The site on this CAP domain-containing protein from Bradyrhizobium sp. posed a mixed chemical problem. A binder had to cover methionine, leucine and aromatic side chains while also satisfying charged groups and the exposed backbone of a strand. All structures and effects described here were computed, and none was confirmed by experiment.

Target sequence: MGNLRITRATVAIAGLLALGGCAADVATTTEQPTMYLSMANGGARLDPQAAASMISLYRQNNGLGAVAVDPELMKLAEQQSQAMASRNKLDHDVKGPLAKRLNASGYPATVAVENVSAGYHTMAEAFSGWRDSPPHKANMLKNGVTNLGIAATYAPNTKYKVFWTLILASSEKR

Starting minibinder, 66 residues: QPPGKMDPAELERILASMEDSSEEEYERKFEALREYYERAKAAGDTEAALRALSYKPRPGGLAEQI

Here is the predicted structure of the unmutated complex.
């Protein structure tokens, strides 16, 4: 019954460390490594915060600003990846040009870029492949973008298995 | 405070060990690679963190981008 209600003193750190870190900061919360999780699996979920952290780290290492997950860009990235997966077609325009998709969603960004790929199984692989390709690297290092959406869609009946979409856009709108 | 420094030889050993791994060995080495990446981030060693993301696909893997 070792009641560690020392929380009164440590809870003065306000609002309780309710981070759920009571009894044990068990490693079980880290059993699914997000950057290295295979998305070639119908049960796998991409962690967009991990992707935003990775892209932000890369951008900051290049003298640029960080990017944050944006719910509308997430929706657009998911729709794009799902469309490419369902049609088994790697194509920026499978649901129309990016600018039209942004405008139709109510996000008329002044700056927007998109990377799409197929065949990478993990976020680390997709990032590495984009970094090694000059036009995709340029998109990740685009000046003026501040928001991110990213998606990976599992397509088991294709040779690629996974379709990826990264969208980066400004928060400034027309 | 200057950032800490990760051992680059540790990363190279992890990456090299993943190339010929059985599926079970590969999964264990995922965890080592993830732990290295998280330690590098915590240390503020940006170059080490970004190098941990240099993992290449499996031999014979299929990938395209546009």
């Amino acid at each position: 019954m070792g009641n560690l209600r020392i929380t009164r003193a440590t809870v003065a750190i306000a609002g309780l460390l309710a981070l759920g870190g009571c009894a044990a900061d068990v490693a079980t919360t880290t059993e699914q490594p997000t950057m290295y999780l295979s998305m070639a699996n119908g049960g796998a979920r991409l962690d967009p915060q991990a992707a935003a952290s990775m892209i932000s780290l890369y951008r900051q290492n290049n003298g640029l600003g960080a990017v944050a997950v944006d719910p509308e860009l997430m929706k657009l990235a998911e729709q794009q990846s799902q469309a490419m997966a369902s049609r088994n077609k790697l194509d920026h325009d499978v649901k129309g040009p990016l600018a039209k998709r942004l405008n139709a969603s109510g996000y008329p960004a002044t700056v927007a870029v998109e990377n799409v790929s197929a065949g990478y199984h993990t976020m680390a692989e997709a990032f590495s492949g984009w970094r090694d390709s000059p036009p995709h690297k340029a998109n990740m290092l685009k000046n003026g973008v501040t928001n991110l959406g990213i998606a990976a869609t599992y397509a088991p009946n294709t040779k690629y298995k996974v379709f990826w979409t990264l969208i980066l856009a400004s928060s400034e709108k027309r | 405070q200057p950032p800490g420094k990760m051992d680059p030889a540790e990363l190279e050993r992890i990456l090299a060990s993943m190339e010929d791994s059985s599926e079970e060995e590969y999964e264990r080495k995922f965890e080592a690679l993830r732990e290295y990446y998280e330690r590098a981030k915590a240390a503020g060693d940006t170059e080490a963190a970004l190098r941990a993301l240099s993992y290449k696909p499996r031999p014979g893997g299929l990938a395209e981008q546009i």

The binder met the target through its second and third helices and a long C-terminal loop. Each step was compared with the parent sequence, meaning the best design up to that point.

With D20E and E64I swapped in, the binder was predicted to bind much like the parent sequence, which was kept. Loop position 20 had no steady target contact in either form. In the terminal loop, I64 gave up glutamate's hydrogen bond to target Y160 but still lay against that ring, reached target L90 and kept the backbone pairing with target A118. The added nonpolar contact may have offset the lost bond.

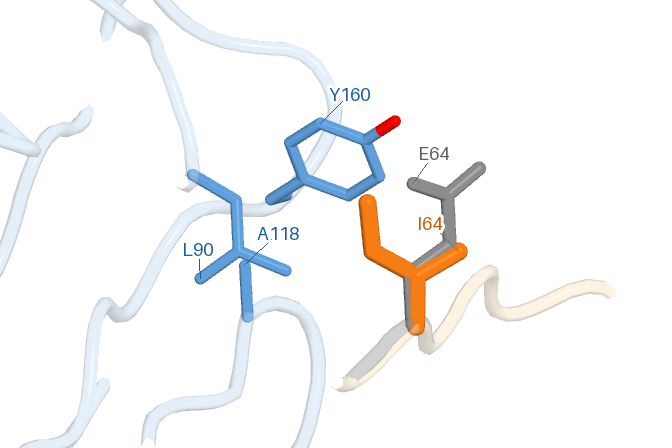
E64I beside target L90, A118 and Y160, with the old side chain gray, the new one orange and target residues blue. Dashes in these pictures mark polar contacts in a single prediction; the text follows the consensus of the predictions, so the two can differ.

For E64M with Q65M, predicted binding was flat, and neither change was retained. M64 touched the same residues as isoleucine had. Binder Q65 had hydrogen-bonded to target Y120 and the backbone of G129; methionine lost those bonds but rested against target S117, Y120, G129, W130 and H136. This partly aromatic surface seemed to accept packing in place of polar bonds.

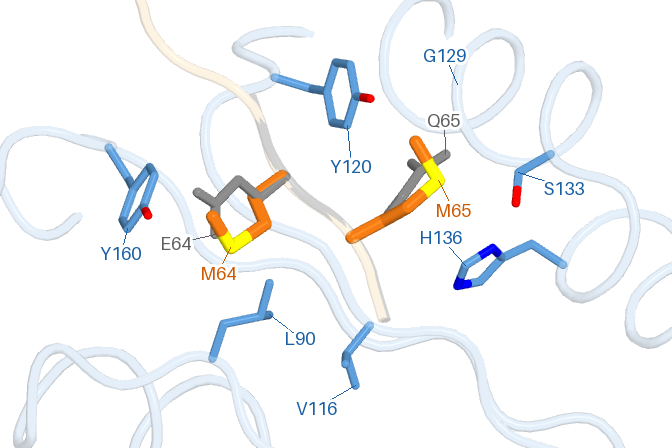
Q65M and E64M among target residues including L90, Y120, G129, H136 and Y160.

In the L33E and I66V variant, the modelled interaction was preserved, and the parent sequence stayed. Position 33, on the binder's second helix, leaned on target Y36 even as glutamate. At the C terminus, the shorter valine kept its packing with target L90 and lost that with D91, H92 and V116, while its backbone still bonded to target H92, H136 and V116.

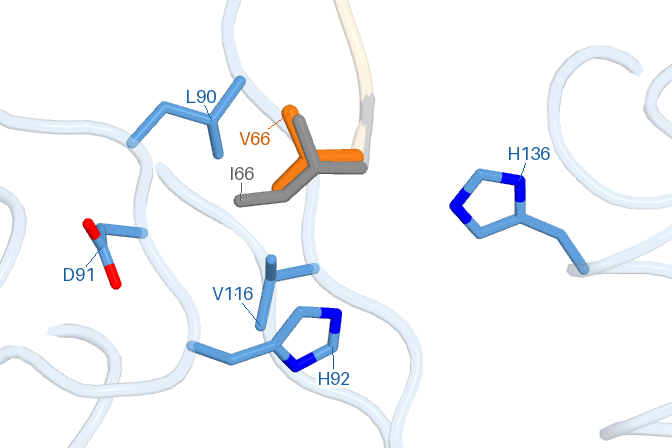
I66V with target L90, D91, H92, V116 and H136.

The next step, L62M with I66A, did essentially nothing to predicted binding and was set aside. Loop residue M62 covered target K159 and Y160 as leucine had. A66 kept the contact with target L90 and the same backbone bonds, suggesting that the main chain mattered more here than side-chain bulk. Nearby, binder Q65 exchanged its bond to target Y120 for one to the backbone of target W130.

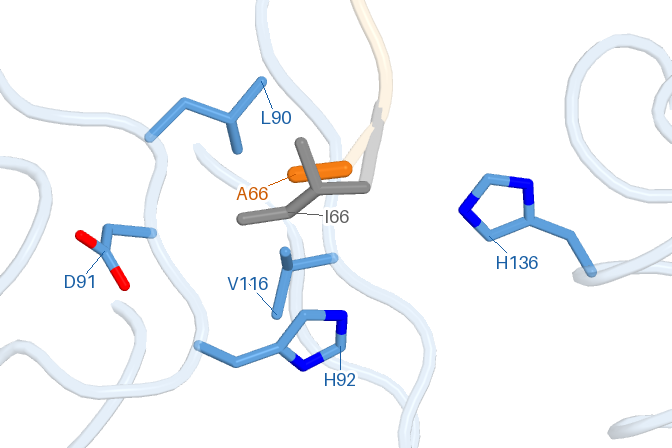
I66A with target L90, D91, H92, V116 and H136.

In the model, E64L alone left the binder no better or worse at binding, so glutamate stayed. Leucine could not hydrogen-bond to target Y160, but it kept the ring contact and the backbone pairing with target A118. Elsewhere, binder Y26 gained a hydrogen bond to target E125.

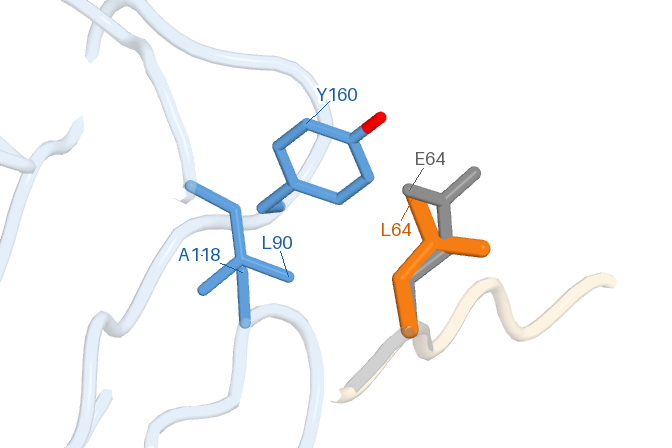
E64L beside target L90, A118 and Y160.

The changes K56R and Q65N left computed binding unchanged and were not carried forward. Neither lysine nor arginine at loop position 56 held a steady target contact. N65, a shorter amide than glutamine, still bonded to target Y120 and the G129 backbone, and added a bond to target S117. Either amide apparently had enough reach.

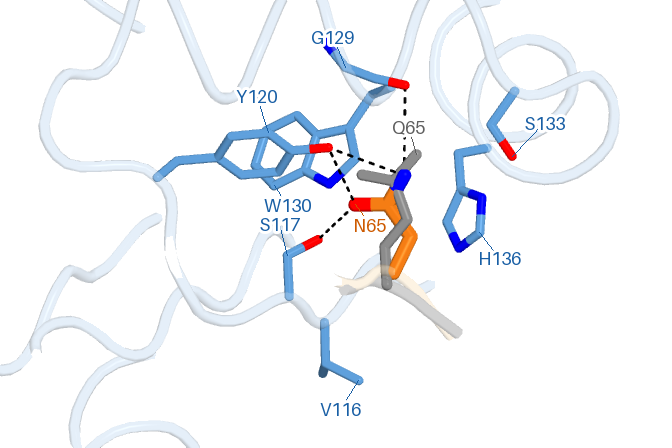
Q65N among target residues including S117, Y120, G129 and H136.

Swapping in K41H and R58M gave a weaker predicted binder, and both were dropped. K41, on the second helix, had only grazed target S53 and L57, whereas loop residue R58 had lain against target H121, hydrogen-bonded to it and formed a salt bridge with target E125. The variant could not be placed reliably on the target, so its contacts were unknown. Losing arginine's charge and hydrogen-bond donors was a plausible cause, but the step did not separate the two changes.

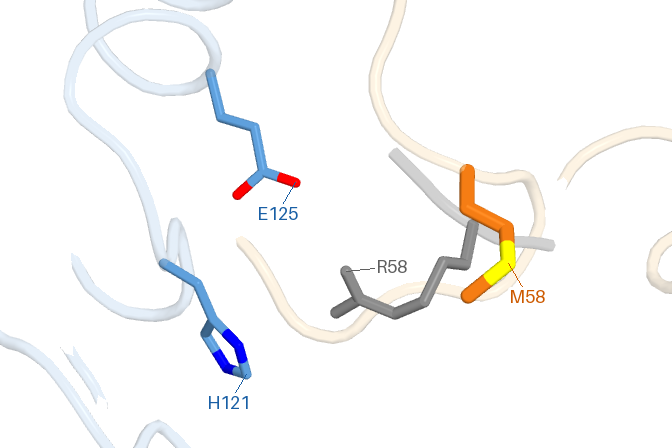
R58M with target H121 and E125.

Predicted binding was flat for L53W, and leucine was retained. Just past the third helix, binder L53 had nestled among target M35, Y36, M54, A124 and F127. Tryptophan kept only M35, M54 and F127 of these. The hydrophobic patch seemed to tolerate the large ring without rewarding it.

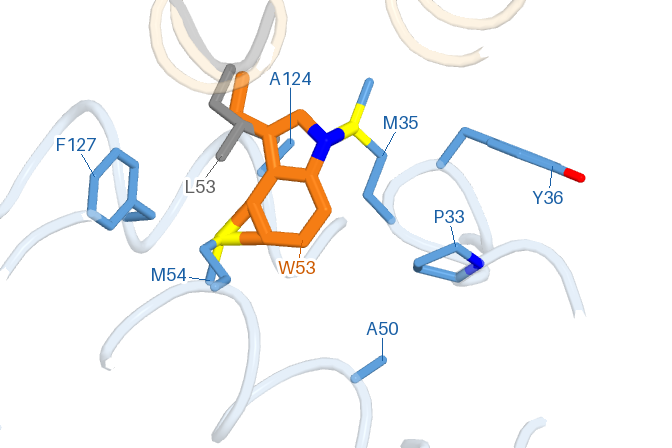
L53W among target residues including M35, Y36, M54, A124 and F127.

In the E64R variant, the computed interaction was preserved, leaving the parent sequence in place. Despite the reversed charge, arginine reproduced the packing and hydrogen bond with target Y160 and the backbone pairing with target A118. Every residue tried at binder position 64 shared that pairing and the ring contact, which probably explained its tolerance.

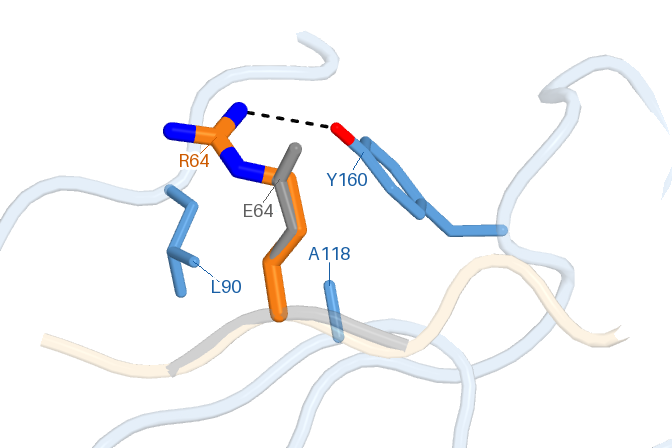
E64R beside target L90, A118 and Y160.

The step combining F30L and K41I enhanced predicted binding and supplied a new parent sequence. Both positions lay on the second helix. F30 had rested on target Y36, which the smaller leucine only brushed, and I41 made just a glancing contact with target L57. Binder Y55 gained contact with target Y36, while binder R58 lost its hydrogen bond to target H121 and binder L62 lost contact with target Y160. These shifts did not readily explain the gain, and this step alone could credit neither change.

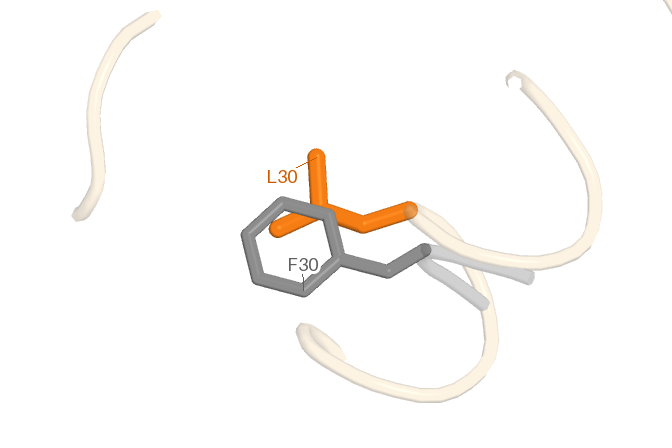
F30L, with the old binder laid onto the new pose.

In the model, A63M made the binder better at binding, and it joined the parent sequence. Like alanine, methionine at this loop position lay against target G119 and Y120, and its longer, flexible chain may have covered them more fully. Binder P57 gained contact with target E125 and binder L62 regained target Y160, although binder Q65 stopped packing against target Y120.

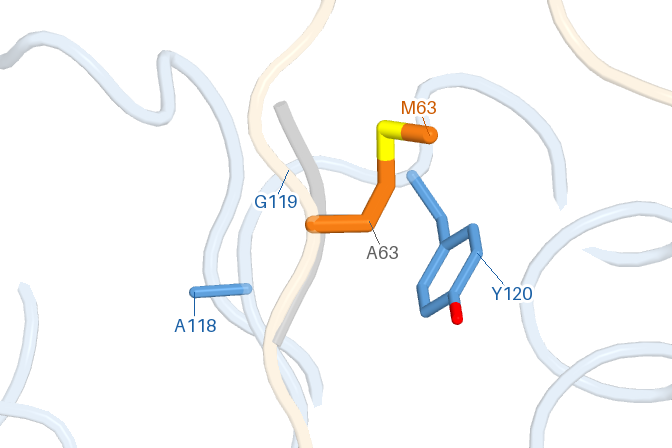
A63M with target A118, G119 and Y120.

The change L30F greatly weakened predicted binding relative to the parent sequence, so leucine stayed. Where L30 had scarcely reached target Y36, the restored ring pressed against target Y36, T122 and E125, and binder P57 lost its contact with E125. Touching more of the target was therefore no guarantee of a better design; the ring may have hindered the seating of the binder's loop. This lone reversal suggested that F30L had contributed to the earlier paired gain.

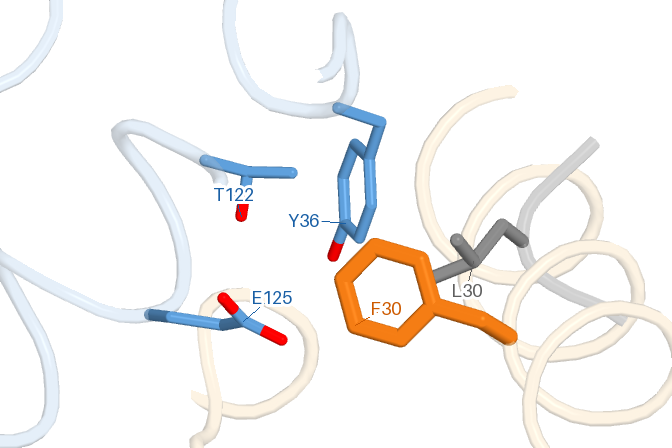
L30F with target Y36, T122 and E125.

With Y55P swapped in, the design became a stronger predicted binder and the new parent sequence. Proline lost tyrosine's hydrogen bond to target T122 but kept the contacts with target Y36, A124 and E125. Its ring restricts the backbone and may have held the loop in a suitable shape. Consistent with that, the backbone of binder L53 bonded to target R131, and binder R58 recovered its bond to target H121. Binder L30 also settled against target Y36, while binder T46 and P57 lost contact with target N61 and E125, respectively.

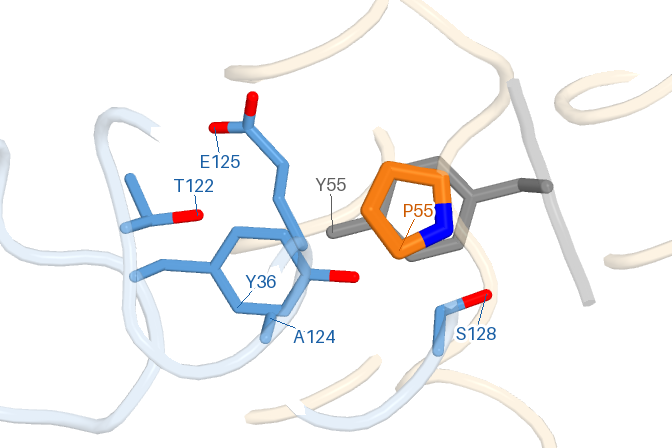
Y55P with target Y36, T122, A124, E125 and S128.

For G61S with M63A, predicted binding was up, and both changes were carried forward. Loop residue G61 had made no steady contact, and serine only skimmed target G119 and H121. A63 kept target Y120 but lost G119. Binder R58 traded its salt bridge with target E125 for a backbone hydrogen bond, and binder Y26 also bonded to E125. Binder T46 regained target N61 as binder L53 lost target A124. Since methionine had earlier outperformed alanine, serine may have supplied the gain by limiting loop flexibility, but it was never tested alone.

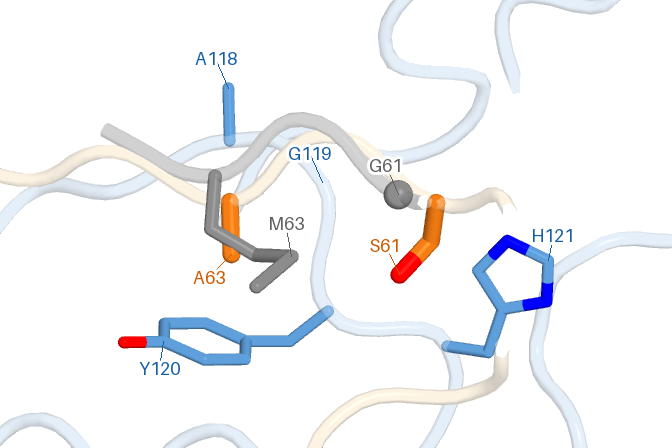
M63A and G61S with target A118, G119, Y120 and H121.

In the Y37F and L62E variant, the modelled interaction was preserved, and the parent sequence stood. On the second helix, F37 kept tyrosine's contact with target Y36 but lost M35. E62 lay against target K159 as leucine had, with no salt bridge despite the opposite charges. Binder L53 and A63 picked up target A124 and G119, respectively, and binder Q65 lost contact with target W130.

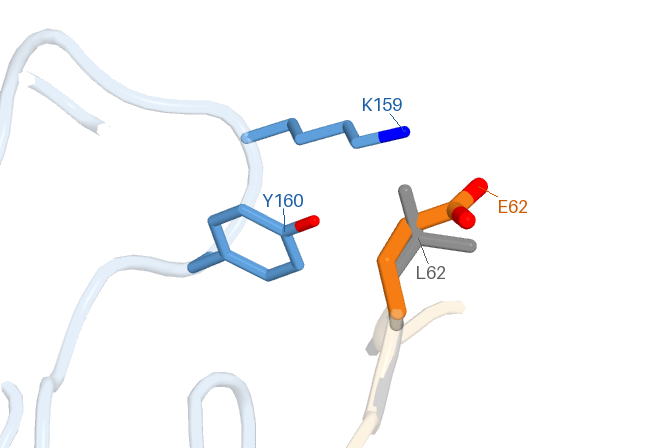
L62E beside target K159 and Y160.

The E38N step made no real difference to predicted binding and was not kept. Both side chains at this second-helix position rested on target P33, a contact unlikely to need a charge. Binder L53 again picked up target A124, without evident benefit.

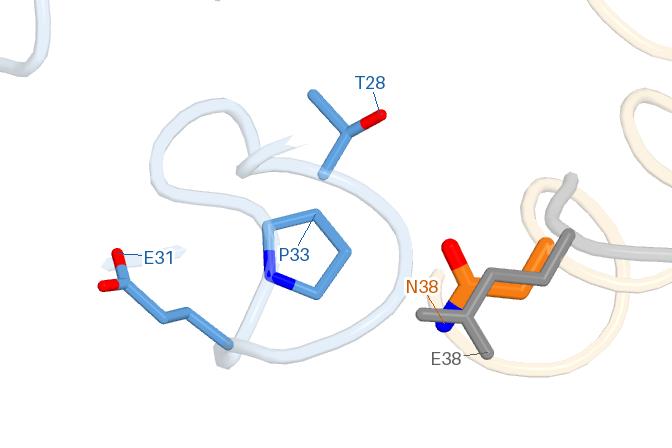
E38N near target T28, E31 and P33.

In the model, A63F left the binder worse at binding, so alanine remained. Phenylalanine reached target G119 as well as Y120, but binder S54 lost its hydrogen bond to target R131 and binder Q65 lost contact with target W130. Size alone seemed an incomplete explanation, because methionine had helped in an earlier parent sequence. The rigid ring may have disturbed the loop where a flexible chain could adapt.

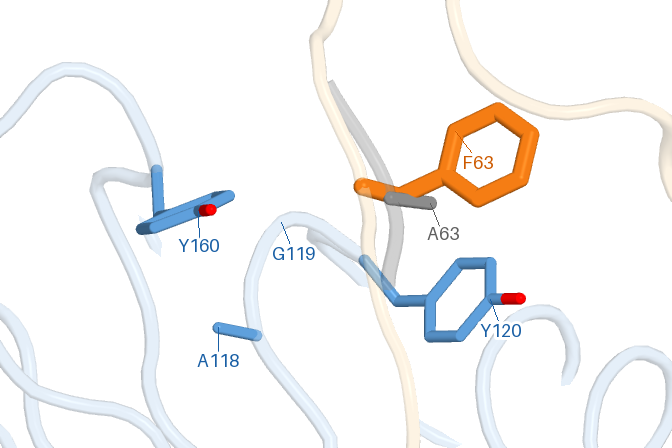
A63F with target A118, G119, Y120 and Y160.

The best design overall carried F30L, K41I, Y55P and G61S, with position 63 back at alanine. It ranked far above the start, and its interface was predicted with confidence.

Final sequence: QPPGKMDPAELERILASMEDSSEEEYERKLEALREYYERAIAAGDTEAALRALSPKPRPGSLAEQI

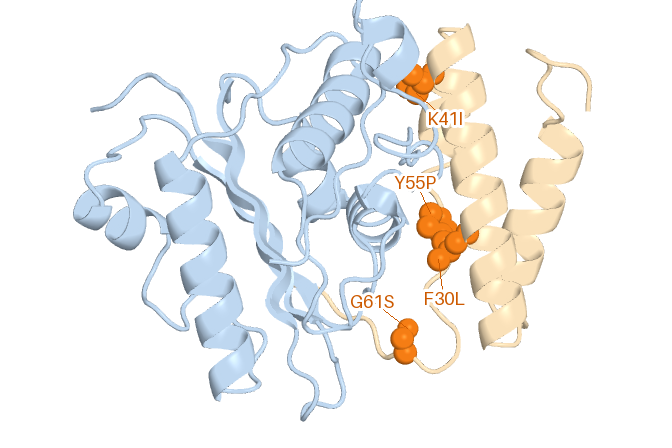
The final complex, with the target pale blue, the binder pale orange and side chains that differ from the start as orange spheres.

Overall, the predictions favored a binder that combined nonpolar cover with a hydrogen-bonded loop. Binder L33, R34 and Y37 lay against target Y36, binder L50 covered target L57 and Y58, and a hydrophobic residue at binder position 53 met target M35, M54 and F127. Polar side chains linked binder Y26, E47, S54 and R58 to target E125, N61, R131 and H121, respectively. Binder positions 64 and 66 paired with the target strand through their backbones and accepted varied side chains, while position 65 accepted either amide or methionine.

The preferred binder had leucine at 30 and proline at 55, along with isoleucine at 41 and serine at 61, although the latter two were tested only alongside other changes. Alanine or methionine suited position 63, depending on the surrounding sequence. The predictions argued against phenylalanine at 63 and especially at 30, and against replacing R58 with methionine, at least together with K41H.